Mutating a minibinder against a YdhG-like domain-containing protein

The target is a YdhG-like domain-containing protein: MDKSKIQFKTIDDYIAPFPKNVRNILKELRLAIKETAPKVEETISYGIPTFDLNGRHLVHFAAYKNHIGFYPTQSGIQTFKNDLSSFKTSTGTIQFPLNKPIPFDLIKKIVKFRVKETESRKE

The starting minibinder is: MTKEEILEEILDFMEDEGPLELFVDEVFDFTPAELAAYLEEEFRKNGITAYISKENGNSFELDLEKDGDDFVLYIDYDPKNKSIFIRLEKQ

Predicted starting complex, target first:
């Protein structure tokens, strides 16, 4: 992805300009999220793929030059802290290097936790 | 997170030269414009060339230079969820 930021309207439009190997990873990630959380609605927020459940942001992801960013909120990161110990994390964010296998099984566990957390809220 | 905590995270990552991404869910005590202006001023106080290079609604870009390295800081706010996505990218 070059230095300019493009505002996309759909996840399909976001994925389209990436190289084929990255597009395949993003499509697999999108599918993993939707299979784990079939009631989510897809959208774009913050210029990145976003998945909403019950009108609230559930998770996001993005692709960069050398990594995938996965954004399950800080509660998702804290809950899976030990499983995430080999990945770079920051407030609300996880980085998965593109030169290593993407841990889709871990991602599904985090999404499942976020679904349970989101469905248990009393708002 | 406070503006001061956000500043410290960014400064730490500029020293490490890695990409930074922050997703801040509690931004009720400042606007994105106030954050951008605060960061611009504080970067300058820390010897970093800084200026807001783009403003577009709830989105801001700051161009930064530290020790000959160029960075772009992206700030994106979602008023529906009242959260800020911050990203620092080395050029």
């Amino acid at each position: 992805m070059d230095k300019s930021k493009i505002q996309f309207k759909t996840i399909d439009d976001y994925i389209a300009p990436f190289p084929k190997n990255v597009r395949n990873i993003l499509k697999e990630l999108r599918l993993a999220i939707k299979e784990t959380a079939p009631k989510v609605e897809e959208t774009i927020s913050y210029g990145i793929p976003t998945f909403d459940l019950n009108g609230r942001h559930l998770v996001h992801f993005a692709a960069y030059k050398n990594h995938i960013g996965f954004y399950p909120t800080q509660s998702g990161i804290q809950t899976f802290k030990n499983d995430l110990s080999s990945f770079k994390t920051s407030t609300g964010t996880i980085q998965f290097p593109l030169n290593k296998p993407i841990p889709f099984d871990l991602i599904k566990k985090i999404v499942k936790f976020r679904v349970k957390e989101t469905e248990s809220r009393k708002e | 997170m406070t503006k001061e905590e956000i500043l410290e995270e960014i400064l730490d990552f500029m020293e490490d030269e890695g990409p930074l991404e922050l997703f801040v869910d509690e931004v009720f005590d400042f606007t994105p414009a106030e954050l951008a202006a605060y960061l611009e001023e504080e970067f300058r106080k820390n010897g970093i060339t800084a200026y807001i290079s783009k403003e577009n609604g709830n989105s801001f870009e700051l161009d930064l230079e530290k020790d000959g390295d160029d960075f772009v800081l992206y700030i994106d706010y979602d008023p529906k969820n009242k959260s800020i996505f911050i990203r620092l990218e080395k050029q």

Every structure and binding outcome here is computed, and none is measured.

1. What is the net effect of the binder mutations E21D+F23H+R87K? E21 hydrogen-bonds to target H67, Y71 and Q95, F23 lies against target Y46, H60 and Y71, and R87 touches target Y64. The prediction is a large loss in binding. No reliable bound arrangement emerges, so contacts cannot explain it, though aspartate may be too short to reach glutamate's partners.

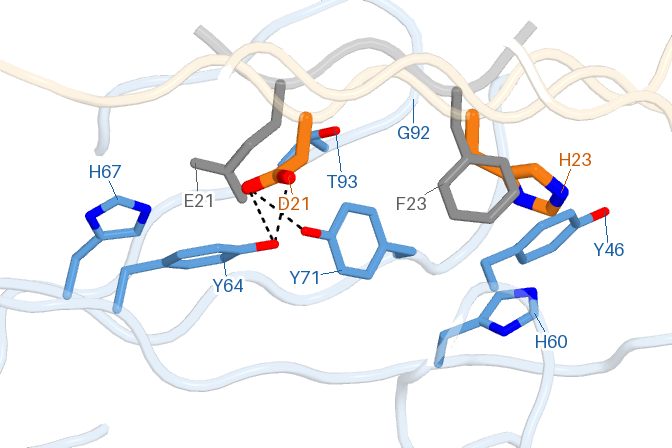
E21D+F23H near target Y46, H60, H67 and Y71, with old side chains gray, new ones orange and target residues blue. Each close-up shows one of several predicted models, with close polar atoms joined by dashes; a bond that most other predictions lack is treated as absent in the text.

2. Is D76I+Y77F+S83E positive, negative or null for affinity? D76 forms a salt bridge with target K5 and rests on target Y46, which binder Y77 grazes and S83 hydrogen-bonds. Most likely null, the prediction says. E83 keeps the bond to Y46, while I76 loses the salt bridge. Gains and losses may cancel, and the parent sequence stays.

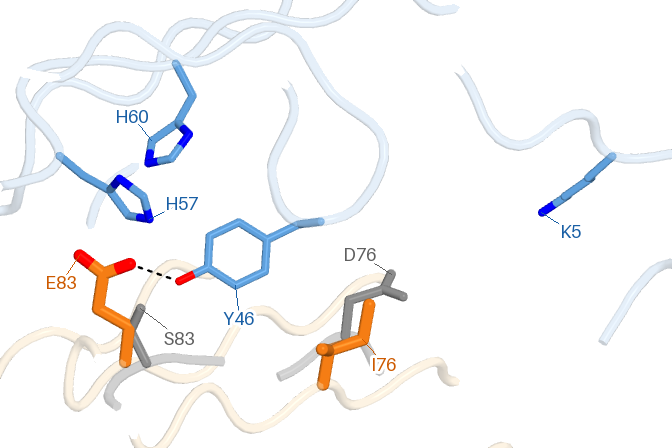
S83E and D76I with target K5, Y46, H57 and H60.

3. Is E9H+E21M+K54Q beneficial, detrimental or neutral? E9 brushes target T91, E21 bonds to target H67, Y71 and Q95, and K54 has no lasting contact. It is predicted to be strongly detrimental. The candidate cannot be placed with confidence, perhaps because methionine cannot replace glutamate's hydrogen bonds.

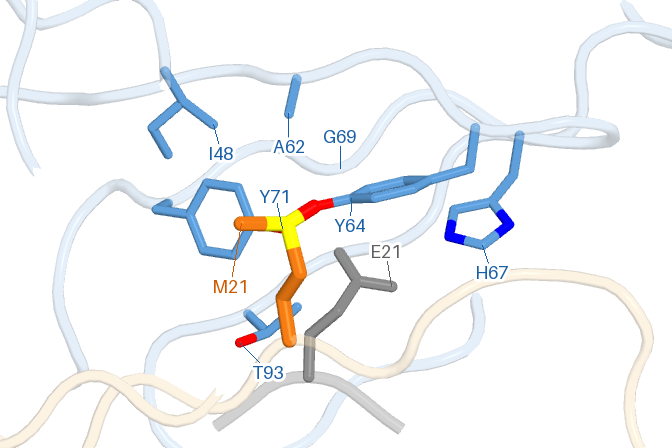
E21M among target Y64, H67, Y71 and T93.

4. What does E9Q+F23L do to binding overall? E9 skims target T91, while F23 pairs backbones with it and contacts target Y46, H60, Y71 and G92. A net gain is predicted, making this the parent sequence. Q9 hydrogen-bonds to T91, and L23 keeps the backbone pairing while touching Y46 and G92. Either the added bond or the smaller hydrophobic side chain could be responsible.

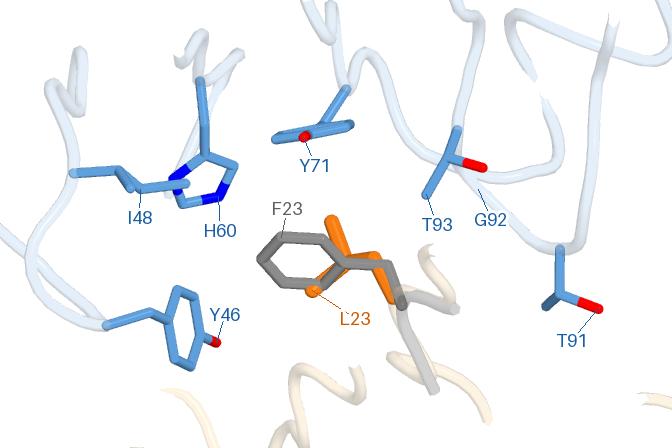
F23L beside target Y46, H60, Y71, T91 and G92.

5. How does L20N+F85Y rate for affinity? L20 grazes target S90 and Q95, and F85, on strand 5, nestles against target Y46, I48 and Y71. Strongly negative, by prediction. Y85 gains a hydrogen bond to target Y64 but leaves I48, suggesting that a hydroxyl suits this hydrophobic patch poorly. L20N may share the blame.

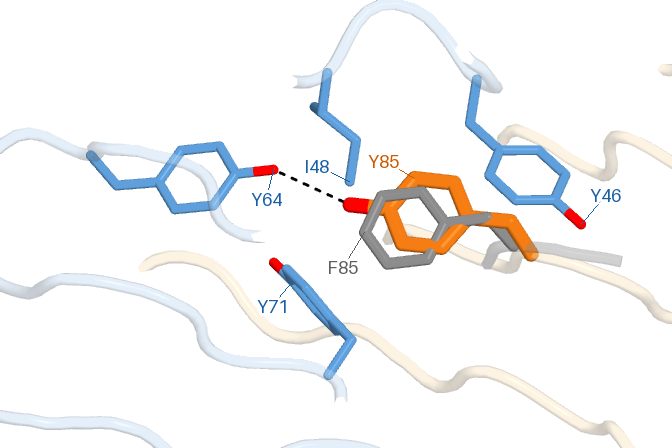
F85Y with target Y46, I48, Y64 and Y71.

6. Which label fits E21A+D76T+N81L? E21 bonds to target H67, Y71 and Q95, D76 rests on target Y46, and N81 bonds to the backbone of target H57. Severely detrimental is the computed answer. No trustworthy complex results, but alanine and leucine lack the polar groups that made those bonds, a plausible cause.

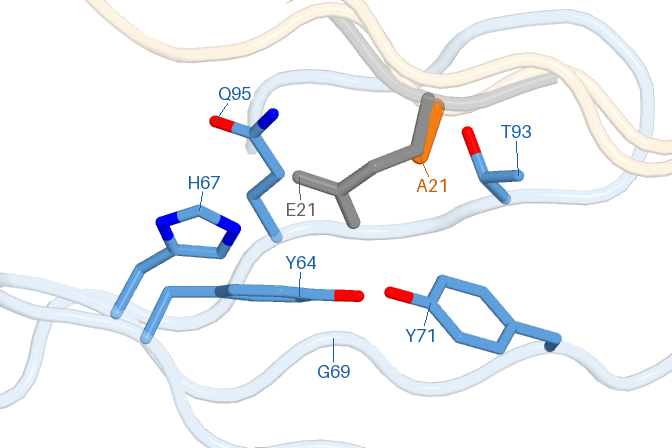
E21A laid onto the earlier design's pose, near target Y64, H67, Y71 and Q95.

7. What is the net effect of P19T+L22I+S83E? P19 touches target H67 and bonds through its backbone to target K88 and Q95, L22 meets target T91, and S83 bonds to target Y46. Predicted binding improves, and this becomes the parent sequence. T19 keeps the Q95 bond, I22 stays on T91, and E83 bonds to target H60 as well as Y46. Glutamate's reach may help, although S83E brings no net gain in candidate 2, so its companions seem to matter.

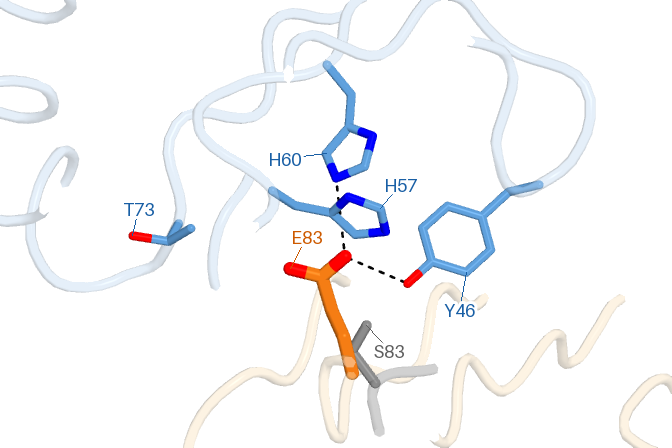
S83E with target Y46, H57, H60 and T73.

8. Is Q9E+E21R+E83D positive, negative or null? Q9 hydrogen-bonds to target T91, E21 to target H67, Y71 and Q95, and E83 to target Y46 and H60. The expected effect on affinity is sharply negative. E9 holds T91, but R21 trades glutamate's side-chain partners for target Y64, and D83 only skims the surface. Arginine is probably too long or wrongly charged for its site, and aspartate too short.

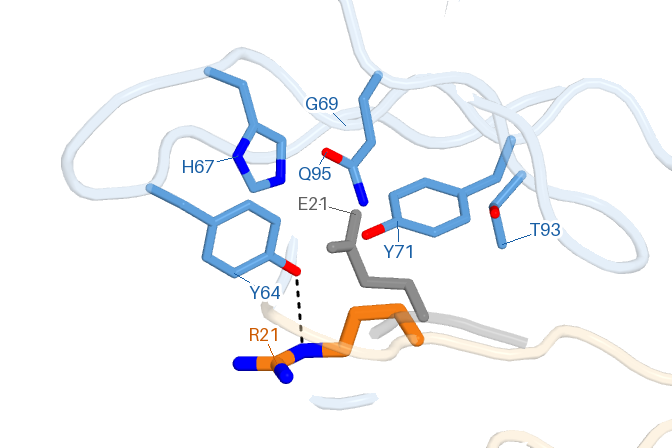
E21R among target Y64, H67, Y71 and Q95.

9. Where does E21Q+D76N+N81E leave binding? E21 bonds to target H67, Y71 and Q95, D76 touches target Y46, and N81 bonds to target H57. At a large predicted loss. Q21 keeps the Y71 bond but not those to H67 and Q95, while E81 gains a salt bridge with target R56. Glutamine matches glutamate's shape, so charge may matter at position 21, though binder E83 also loses its bond to target H60.

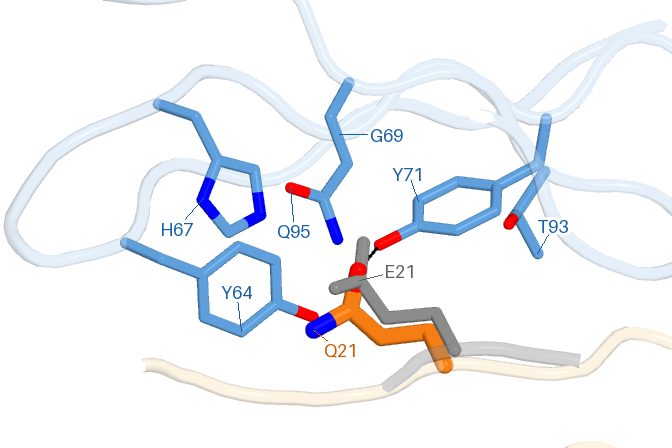
E21Q beside target Y64, H67, Y71 and Q95.

10. How does E21V+L23N+E83L rate? E21 bonds around target Y71, L23 pairs with the backbone of target T91, and E83 links target Y46 and H60. Very negative for predicted affinity. The binder shifts, with V21 merely resting on Y71, N23 losing steady contact and L83 making no hydrogen bonds. Reversing the polarity of these central positions likely undoes the fit.

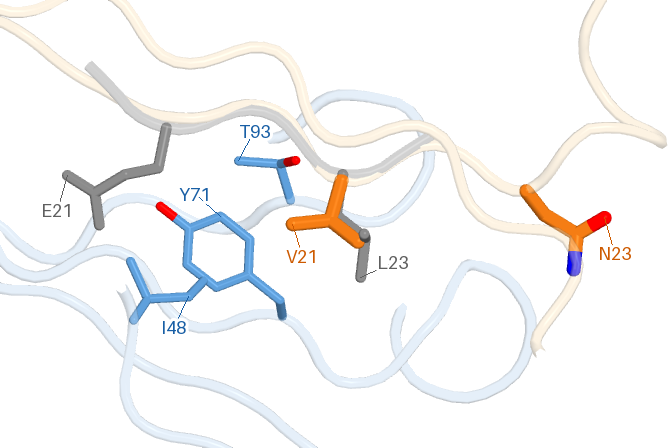
E21V+L23N, with the old binder laid onto the new pose, near target I48, Y71 and T93.

11. Is V27P+D76M+N81H beneficial, detrimental or neutral? V27 sits in a loop without stable target contact, D76 touches target Y46, and N81 bonds to target H57. Beneficial, as modelled, and the mutations join the parent sequence. H81 keeps H57, lies against target R56 and bonds to the backbone of target G55, while M76 offers Y46 a nonpolar neighbor. Both may help, as may stiffening of the loop by P27.

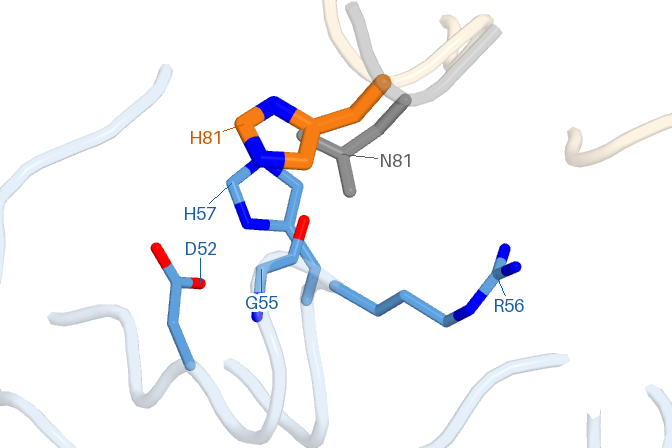
N81H with target D52, G55, R56 and H57.

12. What net change comes from Q9E+I84M? Q9 bonds to the side chain and backbone of target T91, and I84 hardly reaches target Y46. None is predicted, so the parent sequence stays. E9 makes the same bonds and M84 remains peripheral, suggesting that T91 accepts an amide or an acid.

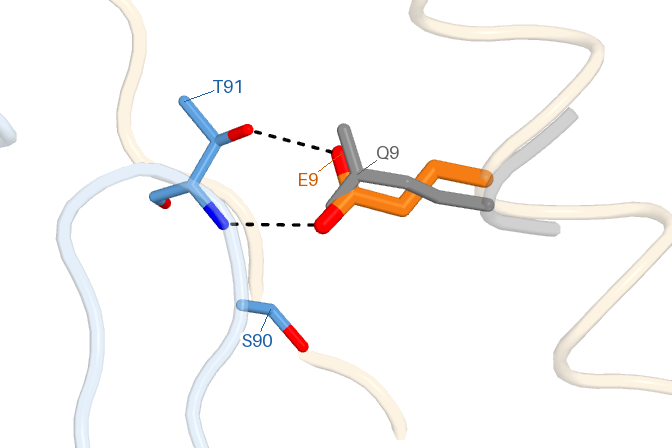
Q9E beside target S90 and T91.

13. Is E17D+E21W+E89N positive, negative or null? E17 grazes target K88, E21 bonds to target H67, Y71 and Q95, and E89 has no regular partner. Heavily negative for computed affinity. W21 settles against target I48, Y64 and Y71, but the binder moves and its L23 loses the backbone pairing with target T91. The bulky ring probably displaces strand 1.

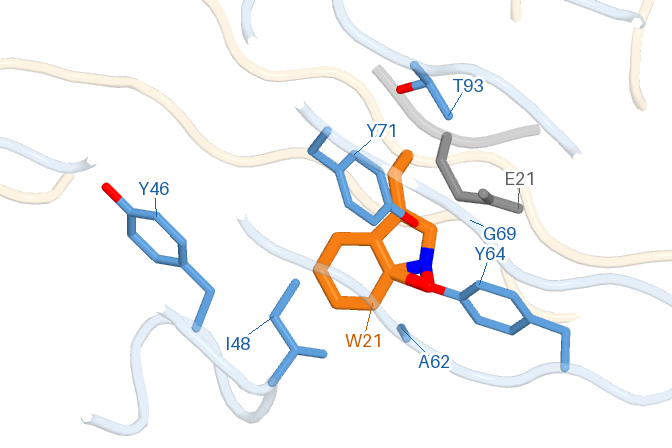
E21W among target I48, Y64, Y71 and T93.

14. How does M1P+L20G+E65K rate for affinity? M1 rests on target T91, L20 brushes target S90 and Q95, and E65 makes no sustained contact. Positive, the prediction says, and this is the new parent sequence. P1 still touches T91, and binder D16 and E17 now form salt bridges with target K88, although hydrogen bonds to Q95 disappear. Glycine may let the preceding loop resettle, but no mutation is tested alone.

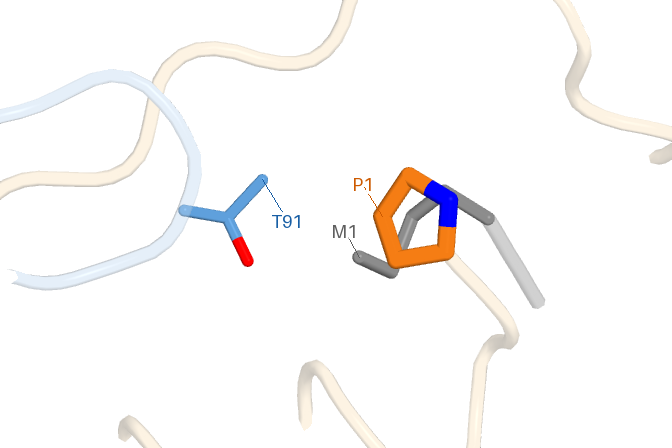
M1P next to target T91.

15. Which label suits Q9E+E17G+E83Q? Q9 bonds to target T91, E17 pairs with target K88, and E83 bonds to target Y46 and H60. Neutral, by prediction, and it is not kept. E9 and Q83 preserve the hydrogen bonds, while G17 gives up its salt bridge. Position 83 seems to depend more on reach and hydrogen bonding than on charge.

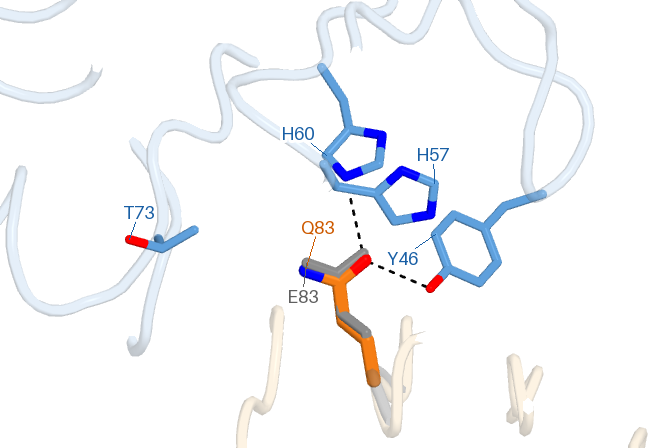
E83Q with target Y46, H57, H60 and T73.

16. What is the net effect of I22V+F85H? I22 touches target T91, and F85 covers target Y46, I48 and Y71. A net loss in binding is predicted. V22 keeps its contact, but H85 loses I48, and binder L23 leaves target H60 and T73. As with tyrosine, a more polar ring appears to fit less well.

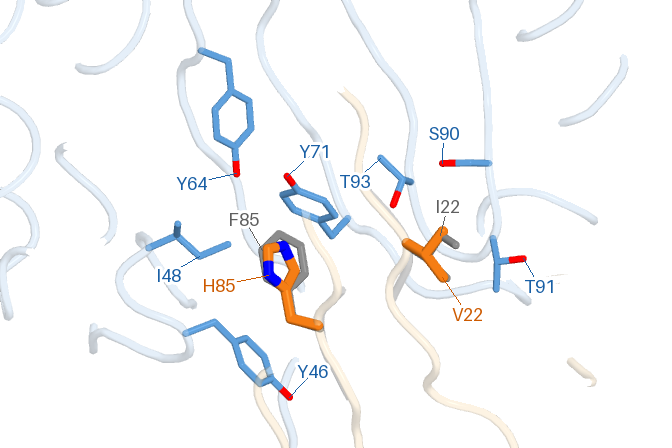
F85H and I22V near target Y46, I48, Y71 and T91.

17. Is D16Q+I22L positive, negative or null? D16 forms a salt bridge with target K88, and I22 leans on target T91. Most likely null for predicted affinity, leaving the parent sequence in place. Q16 only grazes K88, and L22 still meets T91. The remaining bridge from binder E17 may be enough.

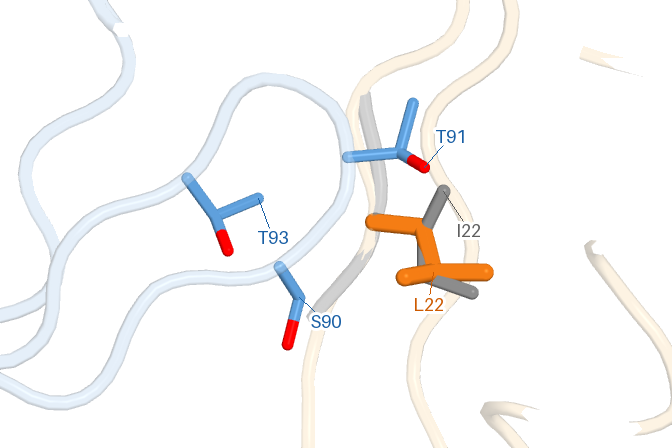
I22L beside target S90, T91 and T93.

18. Is D78M+E83Y beneficial, detrimental or neutral? D78 touches target Y46 and bonds to target H57, while E83 bonds to target Y46 and H60. Detrimental, as computed. Y83 packs broadly and keeps the H60 bond, but M78 drops the H57 bond and binder H81 leaves target G55 and R56. The large ring may crowd that loop, or the missing aspartate may be the cost.

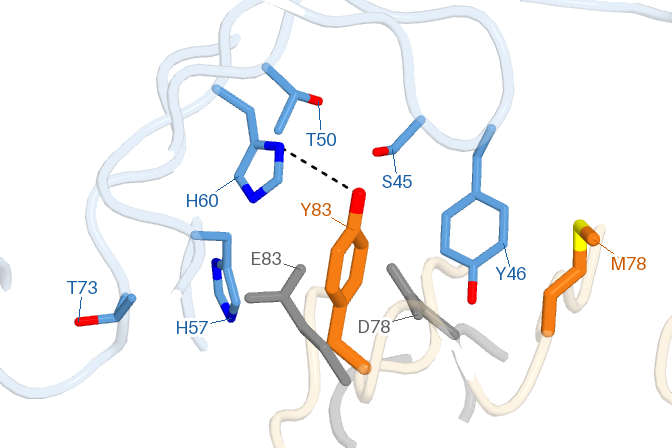
E83Y and D78M with target S45, Y46, H57 and H60.

19. What does E17Y+F85G do to binding overall? E17 pairs with target K88, and F85 lies against target Y46, I48 and Y71. A large net loss is predicted. Both new residues scarcely reach the target, and binder L23 loses target H60, Y71 and T73. Since candidate 15 tolerates losing E17, the missing phenyl ring is the likelier cause.

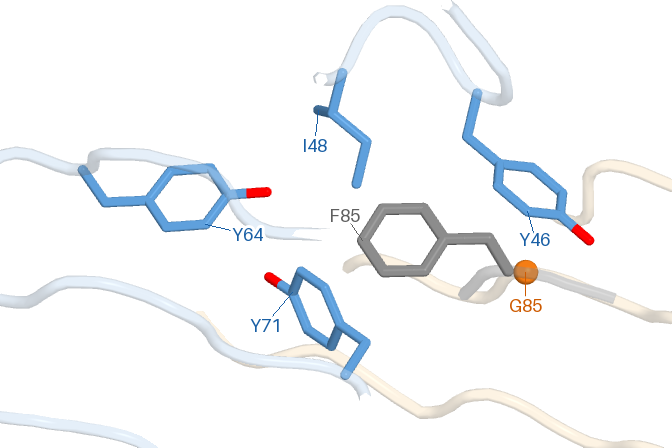
F85G with target Y46, I48, Y64 and Y71.

The best design carries the mutations of candidates 4, 7, 11 and 14. It has a confidently modelled interface and is predicted to bind far better than the start.

Its sequence is: PTKEEILEQILDFMEDEGTGEILVDEPFDFTPAELAAYLEEEFRKNGITAYISKENGNSFELDLKKDGDDFVLYIMYDPKHKEIFIRLEKQ

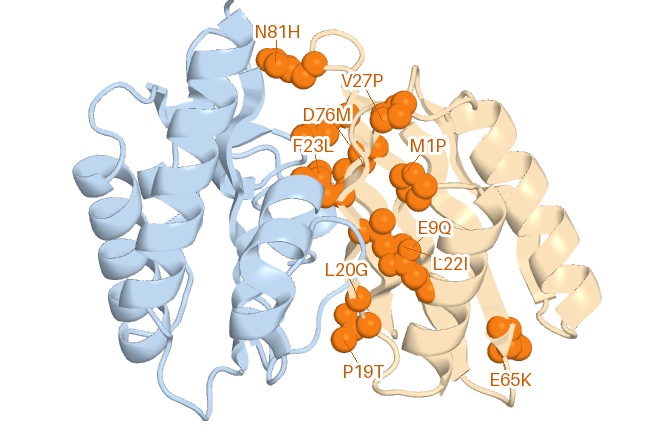
The whole final complex, with the target pale blue, the binder pale orange and side chains that differ from the start as orange spheres.

So what does this target want? Mutations always arrive in groups here, so each preference is an inference. The predictions most consistently favor glutamate at binder position 21, hydrogen-bonding to target H67 and Y71: every candidate that replaces it fares far worse. They also favor phenylalanine at 85 against target Y46, I48 and Y71, and a hydrophobic residue such as leucine at 23, with its backbone paired to target T91.

Around that center, they favor glutamate or glutamine at binder position 83 to reach target Y46 and H60, and either residue at 9 for target T91. Aspartate at 78 and histidine at 81 appear to suit target H57, as methionine at 76 suits target Y46. An acid at 16 or 17 complements target K88, and position 22 takes isoleucine or leucine. The things to avoid are replacing binder E21, putting polar side chains at 23 or 85, removing the ring at 85, and swapping E83 for a shorter acid, a nonpolar residue or a bulky ring.